# Fitting a minibinder to a basic, partly hydrophobic HMG box surface

The target, an HMG box domain-containing protein from Stentor coeruleus, poses a problem of mixed chemistry. Its helices present aromatic and aliphatic side chains among lysines and arginines. A binder has to cover the nonpolar surface while leaving those positive charges either paired or in water.

Target sequence: MKAPKKPLSAFMIFSIEKRQDVAQEHPEFRANDILKTIALMWKNMSDDEKHVYNQLQKEGRQAYEQEIAVYNQKNMNANIRATNNQRGNDDDSDDYDAC

Starting binder, 79 residues: PFEFLIYLLNNDLNDDDIEELAKMMEELGEQFFDEKDKLEELAKKEGDEEAKKALKELEEEFDEYFEAFGKIFDKIEKN

The predicted pose of the binder on its target:
């Protein structure tokens, strides 16, 4: 299980979504052109429109807090298990592709 | 701010760096367009050649910031 990533900010969530959209609509844009467009969009967005992304950020933080708690517990358990079988691969997960 | 962007381009990205990048990009984006709006008003009202020159310099400086942001976003999305 991989370490969970920290939640993205509202602006970052918006930027990642819009990078794809802007790039598809303007394949001639350079990276700086795409991000200038995104920055202008964000600046001109109303508080209500930004609220959608603020809510996504809040939900991401709540999910992260749950995931990091689970990860910390499993990381301790996985560390114990990993010391037993990370050096050996004779009969572990790489033989059983269904795991 | 440019030194931080160069650092991110040359190093592995951790979650704290990504959070700081987001705050910087949001702030620089607002700053850029606020300053651009002010300079455009000055250039229109007065026909001020100094305002037009400052506007061009602002655009060139911030082009480099946005290009670096784009490259860093590419790194984030590949991971």
């Amino acid at each position: 299980m991989k370490a969970p990533k920290k939640p993205l900010s509202a602006f970052m969530i918006f930027s990642i979504e819009k990078r794809q959209d802007v790039a598809q609509e303007h394949p001639e844009f350079r990276a700086n052109d795409i991000l200038k467009t995104i920055a202008l969009m964000w600046k001109n967005m109303s508080d209500d429109e930004k609220h959608v992304y603020n809510q996504l950020q809040k939900e991401g933080r709540q999910a992260y807090e749950q995931e990091i708690a689970v990860y910390n517990q499993k990381n301790m358990n996985a560390n114990i298990r990993a010391t037993n079988n990370q050096r050996g691969n004779d009969d572990d997960s790489d033989d059983y592709d269904a795991c | 701010p440019f030194e931080f962007l160069i650092y991110l381009l040359n190093n592995d990205l951790n979650d704290d760096d990504i959070e700081e990048l987001a705050k910087m990009m949001e702030e620089l984006g607002e700053q850029f367009f606020d300053e651009k709006d002010k300079l455009e008003e000055l250039a229109k009202k007065e026909g001020d050649e100094e305002a037009k020159k400052a506007l061009k310099e602002l655009e060139e400086e911030f082009d480099e910031y946005f290009e670096a942001f784009g490259k860093i976003f590419d790194k984030i999305e590949k991971n």

Nothing here is measured experimentally: structures and binding effects alike are computational predictions. Each design changes the parent sequence, meaning the best binder so far, and is compared with it. Changes always refer to binder residues.

## The nonpolar patch and the target's K6 loop

Variant D15Y/G70Y is predicted to lower affinity. In the parent, D15 lies against target K5 and K6 and hydrogen-bonds to the K6 backbone, while G70 grazes target R19, A31 and L35. The variant has no reliable pose, so crowding by either new ring is only a guess. The parent stays.

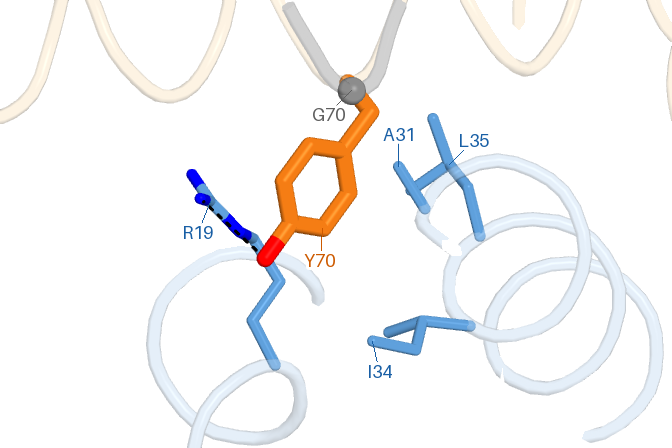
G70Y near target R19, A31 and L35, with the old side chain gray, the new one orange and target residues blue. Here and below, any dashes link polar atoms that lie close in one sampled model; the text counts only contacts that most of the models share.

Upon E26L/F69H, the complex is predicted to form far less readily, and both changes are dropped. E26 rests on target F11 and W42 and hydrogen-bonds to W42, which leucine's side chain cannot do. Histidine adds polarity where F69 brushes target L35. With no dependable pose, these remain possible explanations.

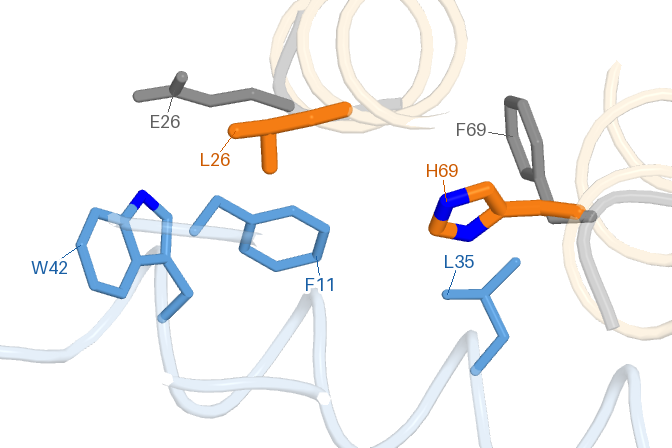
E26L and F69H with target F11, L35 and W42.

When M25I/F73Y is introduced into the parent sequence, predicted binding weakens, so the parent stands. M25 covers target F11 and L35; F73 covers target M12, S15, I16, R19 and L35. A branched chain or an added hydroxyl may fit this largely nonpolar surface poorly, but the model settles on no clear arrangement.

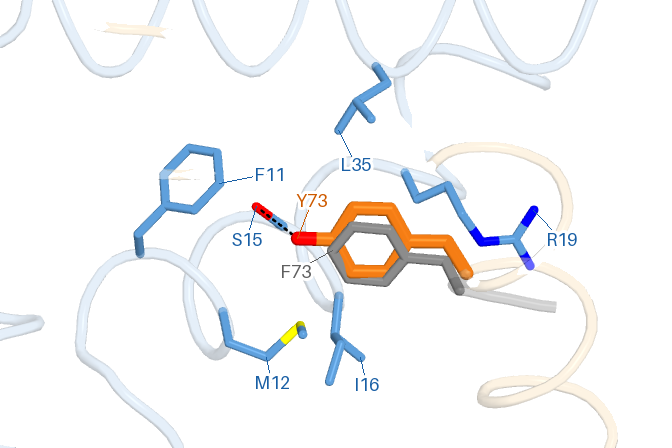
F73Y among target M12, S15, I16, R19 and L35.

In a word, the prediction for D16Y/I18Y is neutral. Y16 gives up the aspartate's salt bridge to target K6, while Y18 presses against target K6, L8 and M12, going beyond isoleucine's light touch on the latter two. Gains and losses may cancel, and neither change is kept.

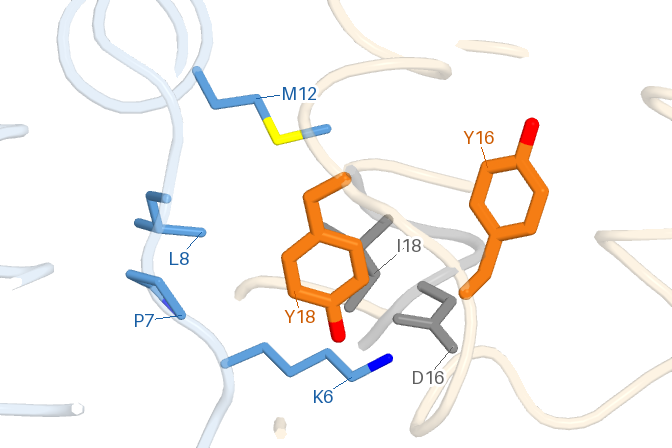
I18Y and D16Y beside target K6, L8 and M12.

Variant D15E/E26T is classed as affinity-lowering in the model and is set aside. Both replace residues that hydrogen-bond to the target, at the K6 backbone and W42 respectively. Glutamate lengthens the first and threonine shortens the second, plausibly spoiling the geometry, although no trustworthy pose emerges.

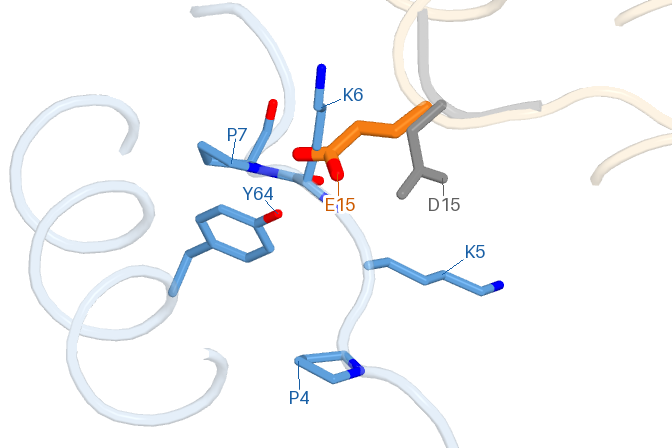
D15E, laid onto the parent's pose, near target K5, K6 and Y64.

## Around target R19, L35 and K36

Upon F33A/F73L/N79Q, the complex is expected to form more readily. A33 keeps phenylalanine's contacts with target L40 and K43 but loses A39. L73 holds target M12, R19 and L35 while releasing S15 and I16, and Q79 newly grazes target K5. Binder L21 and M25 now pack against target M12, and binder F32 against target L40. Removing two rings may let the helices settle closer, though no single change can be credited. This becomes the parent sequence.

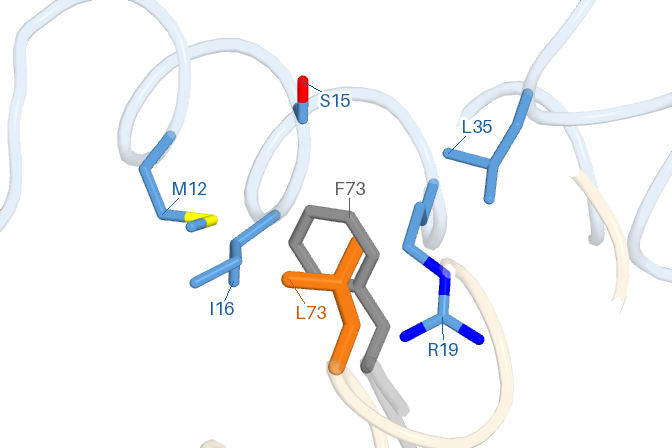
F73L with target M12, S15, I16, R19 and L35.

When A33Q/F66W enters this parent, modelled binding is greatly weakened, and the pair is discarded. F66 sits against target N32, L35, K36 and A39, where tryptophan may be too large. Glutamine brings a polar amide to alanine's place beside target L40 and K43. No reliable pose is available to test either idea.

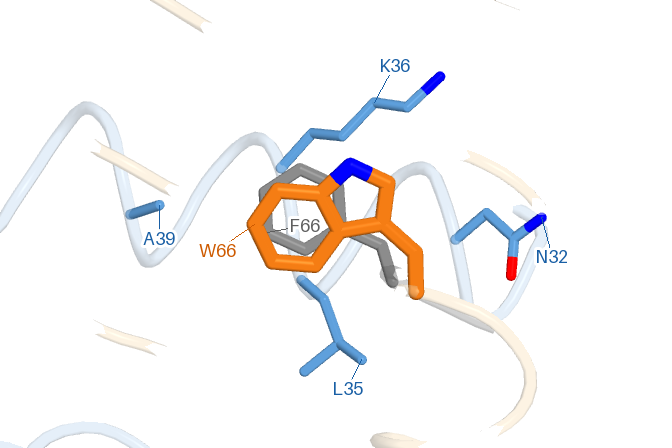
F66W against target N32, L35, K36 and A39.

The one-word forecast for D63E/Q79E is worse, so the parent remains. E63 keeps a hydrogen bond to target N32 but trades the salt bridge with target K36 for one with R30. Position 79 still only skims target K5. Binder M25 and L73 lose target M12 and L35 respectively, suggesting that preserving a charge need not preserve the fit.

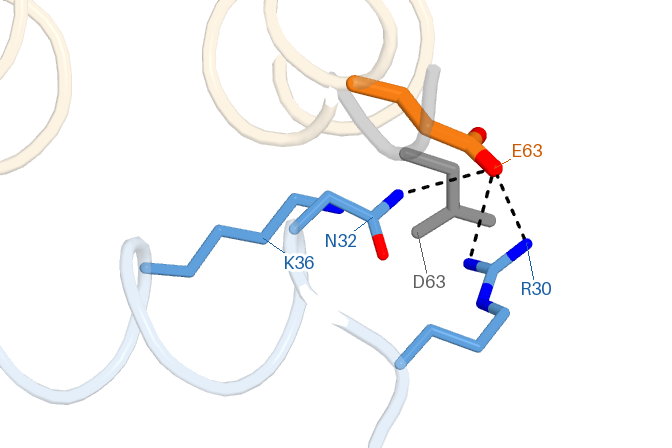
D63E among target R30, N32 and K36.

Variant L73F/E77D is predicted to reduce affinity and is not adopted. The restored ring touches the same target residues as leucine: M12, R19 and L35. D77 retains the salt bridge to target R19 but loses glutamate's packing on target I16, a reminder that a charged side chain's carbons also make contacts. Binder M25 and A33 shed packing too.

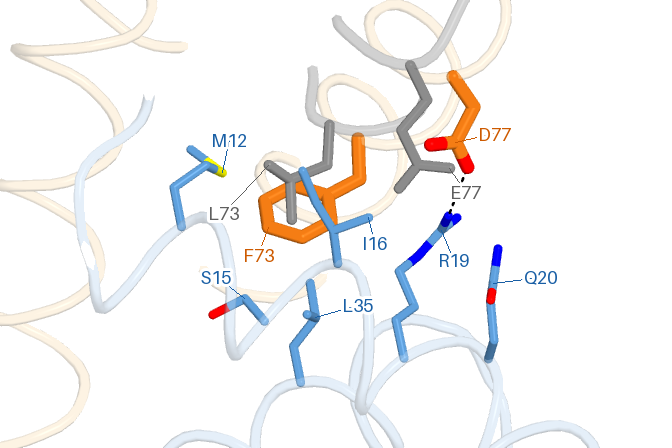
L73F and E77D near target M12, I16, R19 and L35.

Upon E59G/D63E, the computed complex forms much less readily, leaving the parent in place. Both original acids pair with target K36. Glycine removes one carboxylate and tends to loosen helices, while glutamate repositions the other. Losing hold of K36 is a reasonable inference, but the pose is too uncertain to show it.

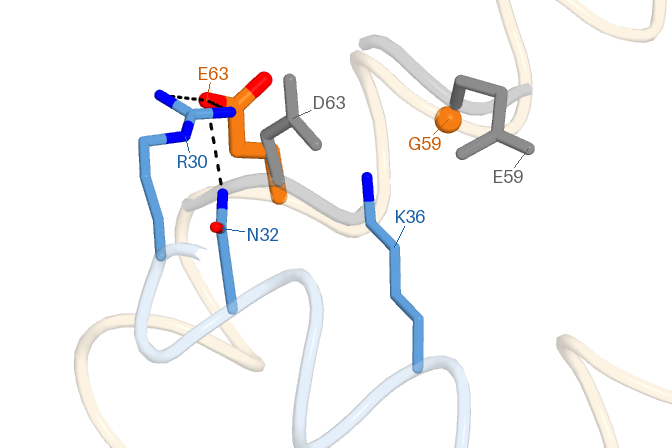
D63E and E59G beside target R30, N32 and K36.

When G29E/F66Y/L73T is introduced, binding is predicted to weaken sharply, and none is retained. Glutamate adds bulk and charge where glycine just meets target A39. The other changes put hydroxyls into the packing on either side of target L35. Burying unpaired polar groups could be costly, though no settled pose confirms this.

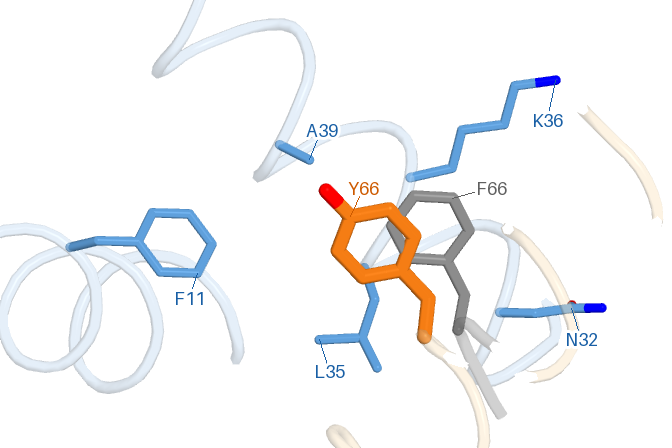
F66Y with target N32, L35, K36 and A39.

## From target M12 to W42

Summed up in a word, A22G/F32Y is computed to be better, and it becomes the parent sequence. G22 only brushes target S9 and M12, whereas alanine packs against M12. Y32 keeps phenylalanine's contacts with target K36 and L40. Binder D15 loses its hydrogen bond to the target K6 backbone, and binder L73 leaves target M12. These contacts do not explain the gain.

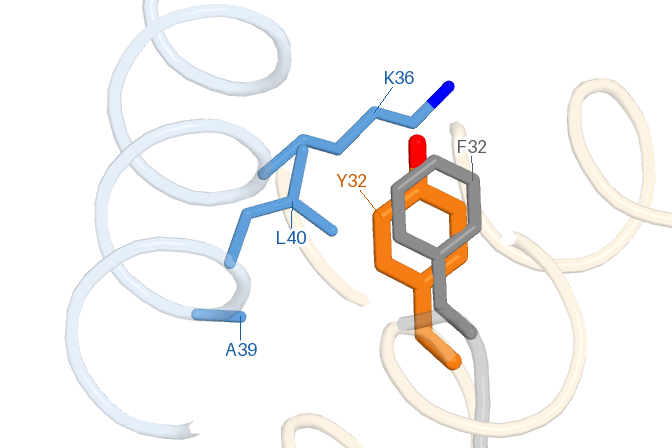
F32Y beside target K36, A39 and L40.

Variant D15A/E30D is predicted to enhance affinity, and both changes carry forward. A15 keeps the contact with target K6 and replaces a hydrogen bond to target Y64 with packing. D30 lightly touches target W42, where glutamate has no stable contact. Since the designs with tyrosine or glutamate at 15 fare worse, a small side chain may suit this spot, though none is tested alone.

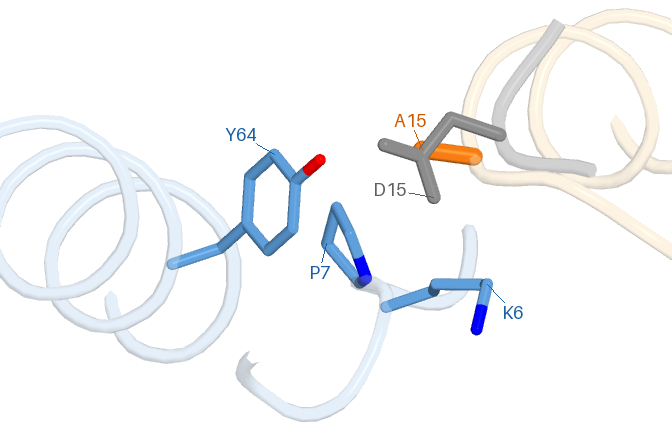
D15A near target K6, P7 and Y64.

Upon M24V/G70S, the modelled complex forms more readily, giving a new parent sequence. Neither residue at 24 makes steady contact with the target. S70 loses glycine's backbone hydrogen bond to target R19 and sits lightly against target R19, A31 and L35. Nearby, binder F69 gains packing on target F11 and M12, so the benefit may come indirectly from a shift in how the helix sits.

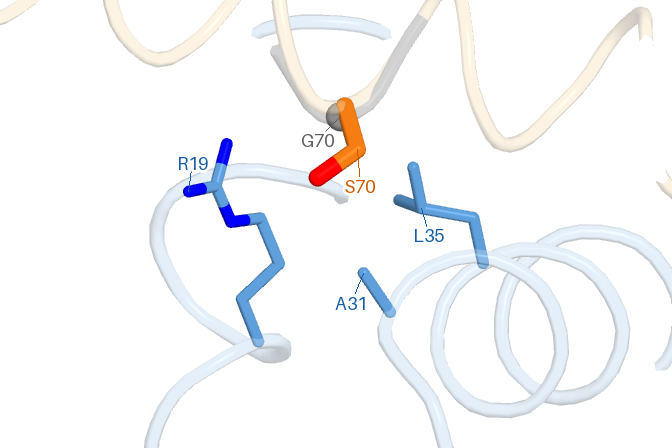
G70S with target R19, A31 and L35.

When G22Y/E26M is added, predicted binding falls steeply, and the parent is kept. Y22 packs against target L8 and M12, which binder I18 and L21 respectively lose, as though the ring displaces them. M26 still covers target F11 but loses both the packing and the hydrogen bond to target W42. A new nonpolar contact can come at its neighbours' expense.

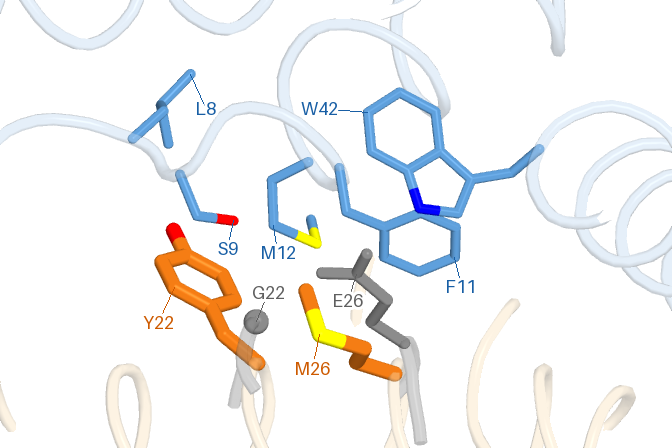
E26M and G22Y near target L8, F11, M12 and W42.

## Binder helix 3 and the target's F11 patch

In brief, the prediction for F69V/S70L is far worse, so neither is kept. F69 spans target F11, M12, S15 and L35, whereas valine reaches only L35. L70 packs against target A31 and L35, but binder E26 and L73 lose their packing on target F11 and R19 respectively. Moving bulk from 69 to 70 seems to leave the patch less well covered.

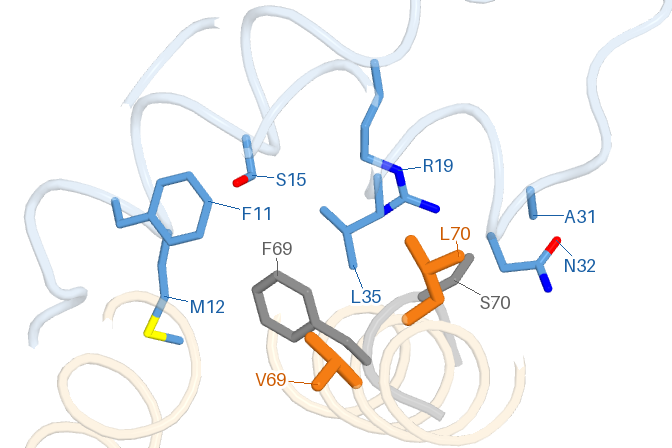
F69V and S70L with target F11, M12, A31 and L35.

Variant F66Y/F69W is expected to lower affinity, and the parent holds. Y66 keeps phenylalanine's contacts with target N32, L35, K36 and A39, with no hydrogen bond to the target seen for its hydroxyl. W69 keeps target M12 and L35 but loses F11 and S15. The larger ring covers less, suggesting that shape matters more than size.

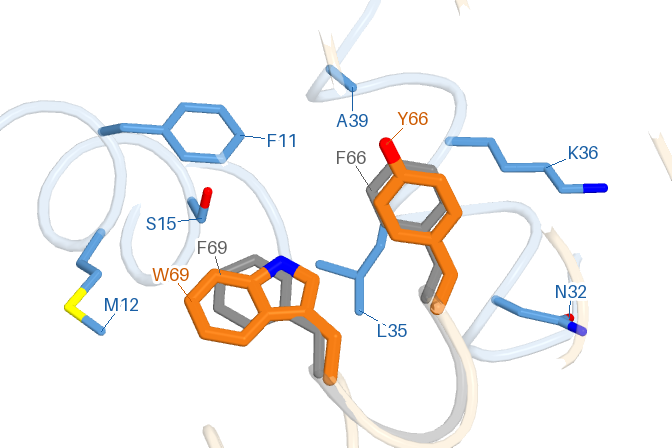
F66Y and F69W among target F11, M12, L35 and K36.

Upon E59Y/F62I, the complex is predicted to form less readily, and the pair is left behind. Y59 hydrogen-bonds to target D33 and retains the backbone hydrogen bond to target K36, but cannot form glutamate's salt bridge. Both Y59 and I62 pack against K36, which F62 only grazes. The added contacts apparently fail to repay the lost charge pair.

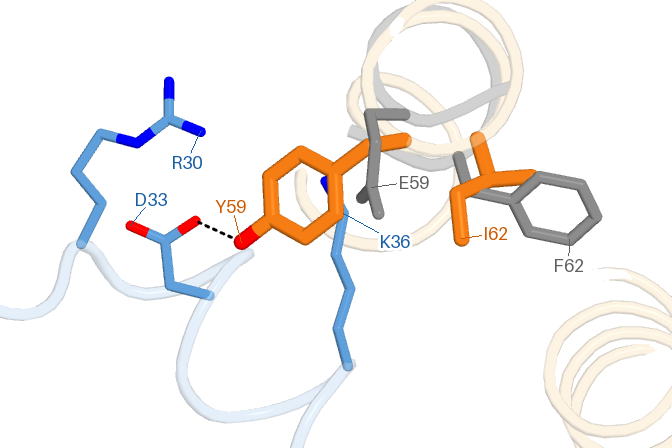
E59Y and F62I beside target R30, D33 and K36.

When L13Y/N14V/E26D is introduced into the parent, computed binding is much weakened, and the changes are rejected. The two loop positions lose their faint contact with target K6. D26 hydrogen-bonds to target S9 and abandons target F11 and W42, while binder M25 also leaves F11. Aspartate keeps the charge but probably lacks the reach.

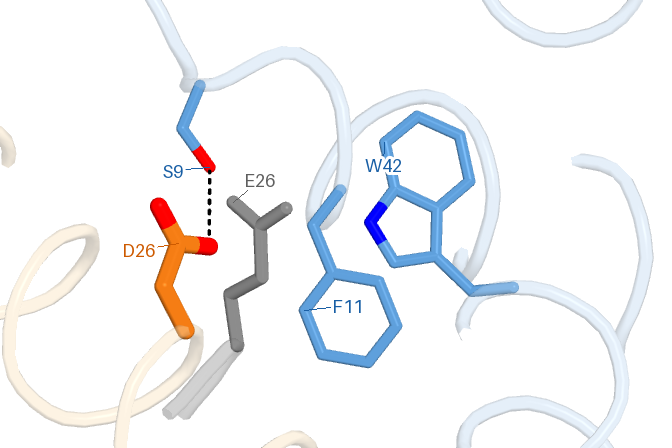
E26D near target S9, F11 and W42.

## What this target wants

The best design carries D15A/A22G/M24V/E30D/F32Y/F33A/G70S/F73L/N79Q. It is predicted to bind far better than the starting binder, with a confidently modelled interface.

Final sequence: PFEFLIYLLNNDLNADDIEELGKVMEELGDQYADEKDKLEELAKKEGDEEAKKALKELEEEFDEYFEAFSKILDKIEKQ

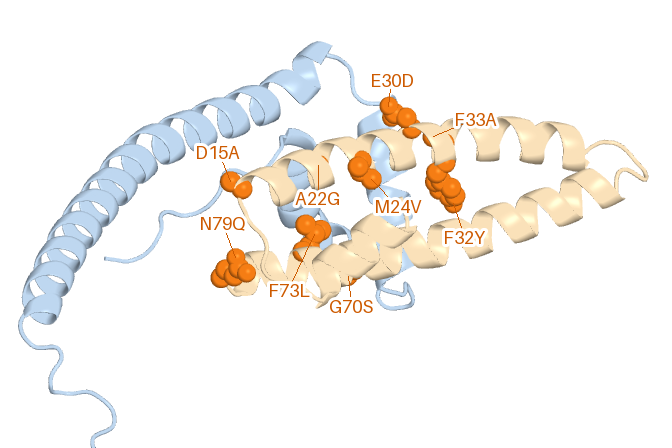
The final complex, with the target pale blue, the binder pale orange and side chains that differ from the start as orange spheres.

Because changes always come in groups, preferences at single positions are inferences. The predictions favor a nonpolar centre: phenylalanine at binder 66 over target L35 and A39, phenylalanine at 69 over target F11, M12 and L35, and leucine at 73 against target I16 and R19. Binder I18, L21 and M25 extend that cover across target L8, M12 and F11, and Y32 lies on target K36 and L40.

Around this centre, the predictions favor acids of the right length. Binder E26 reaches target W42, and every design replacing it fares worse. Binder E59 and D63 pair with target K36, D63 also with R30, D74 and E77 with R19, and D34 with K43.

Small residues are favored at binder 15, 22, 33 and 70. The predictions argue against adding bulk there, swapping the rings at 66 or 69, removing the charge at 59, or treating aspartate and glutamate as interchangeable at 26, 63 and 77.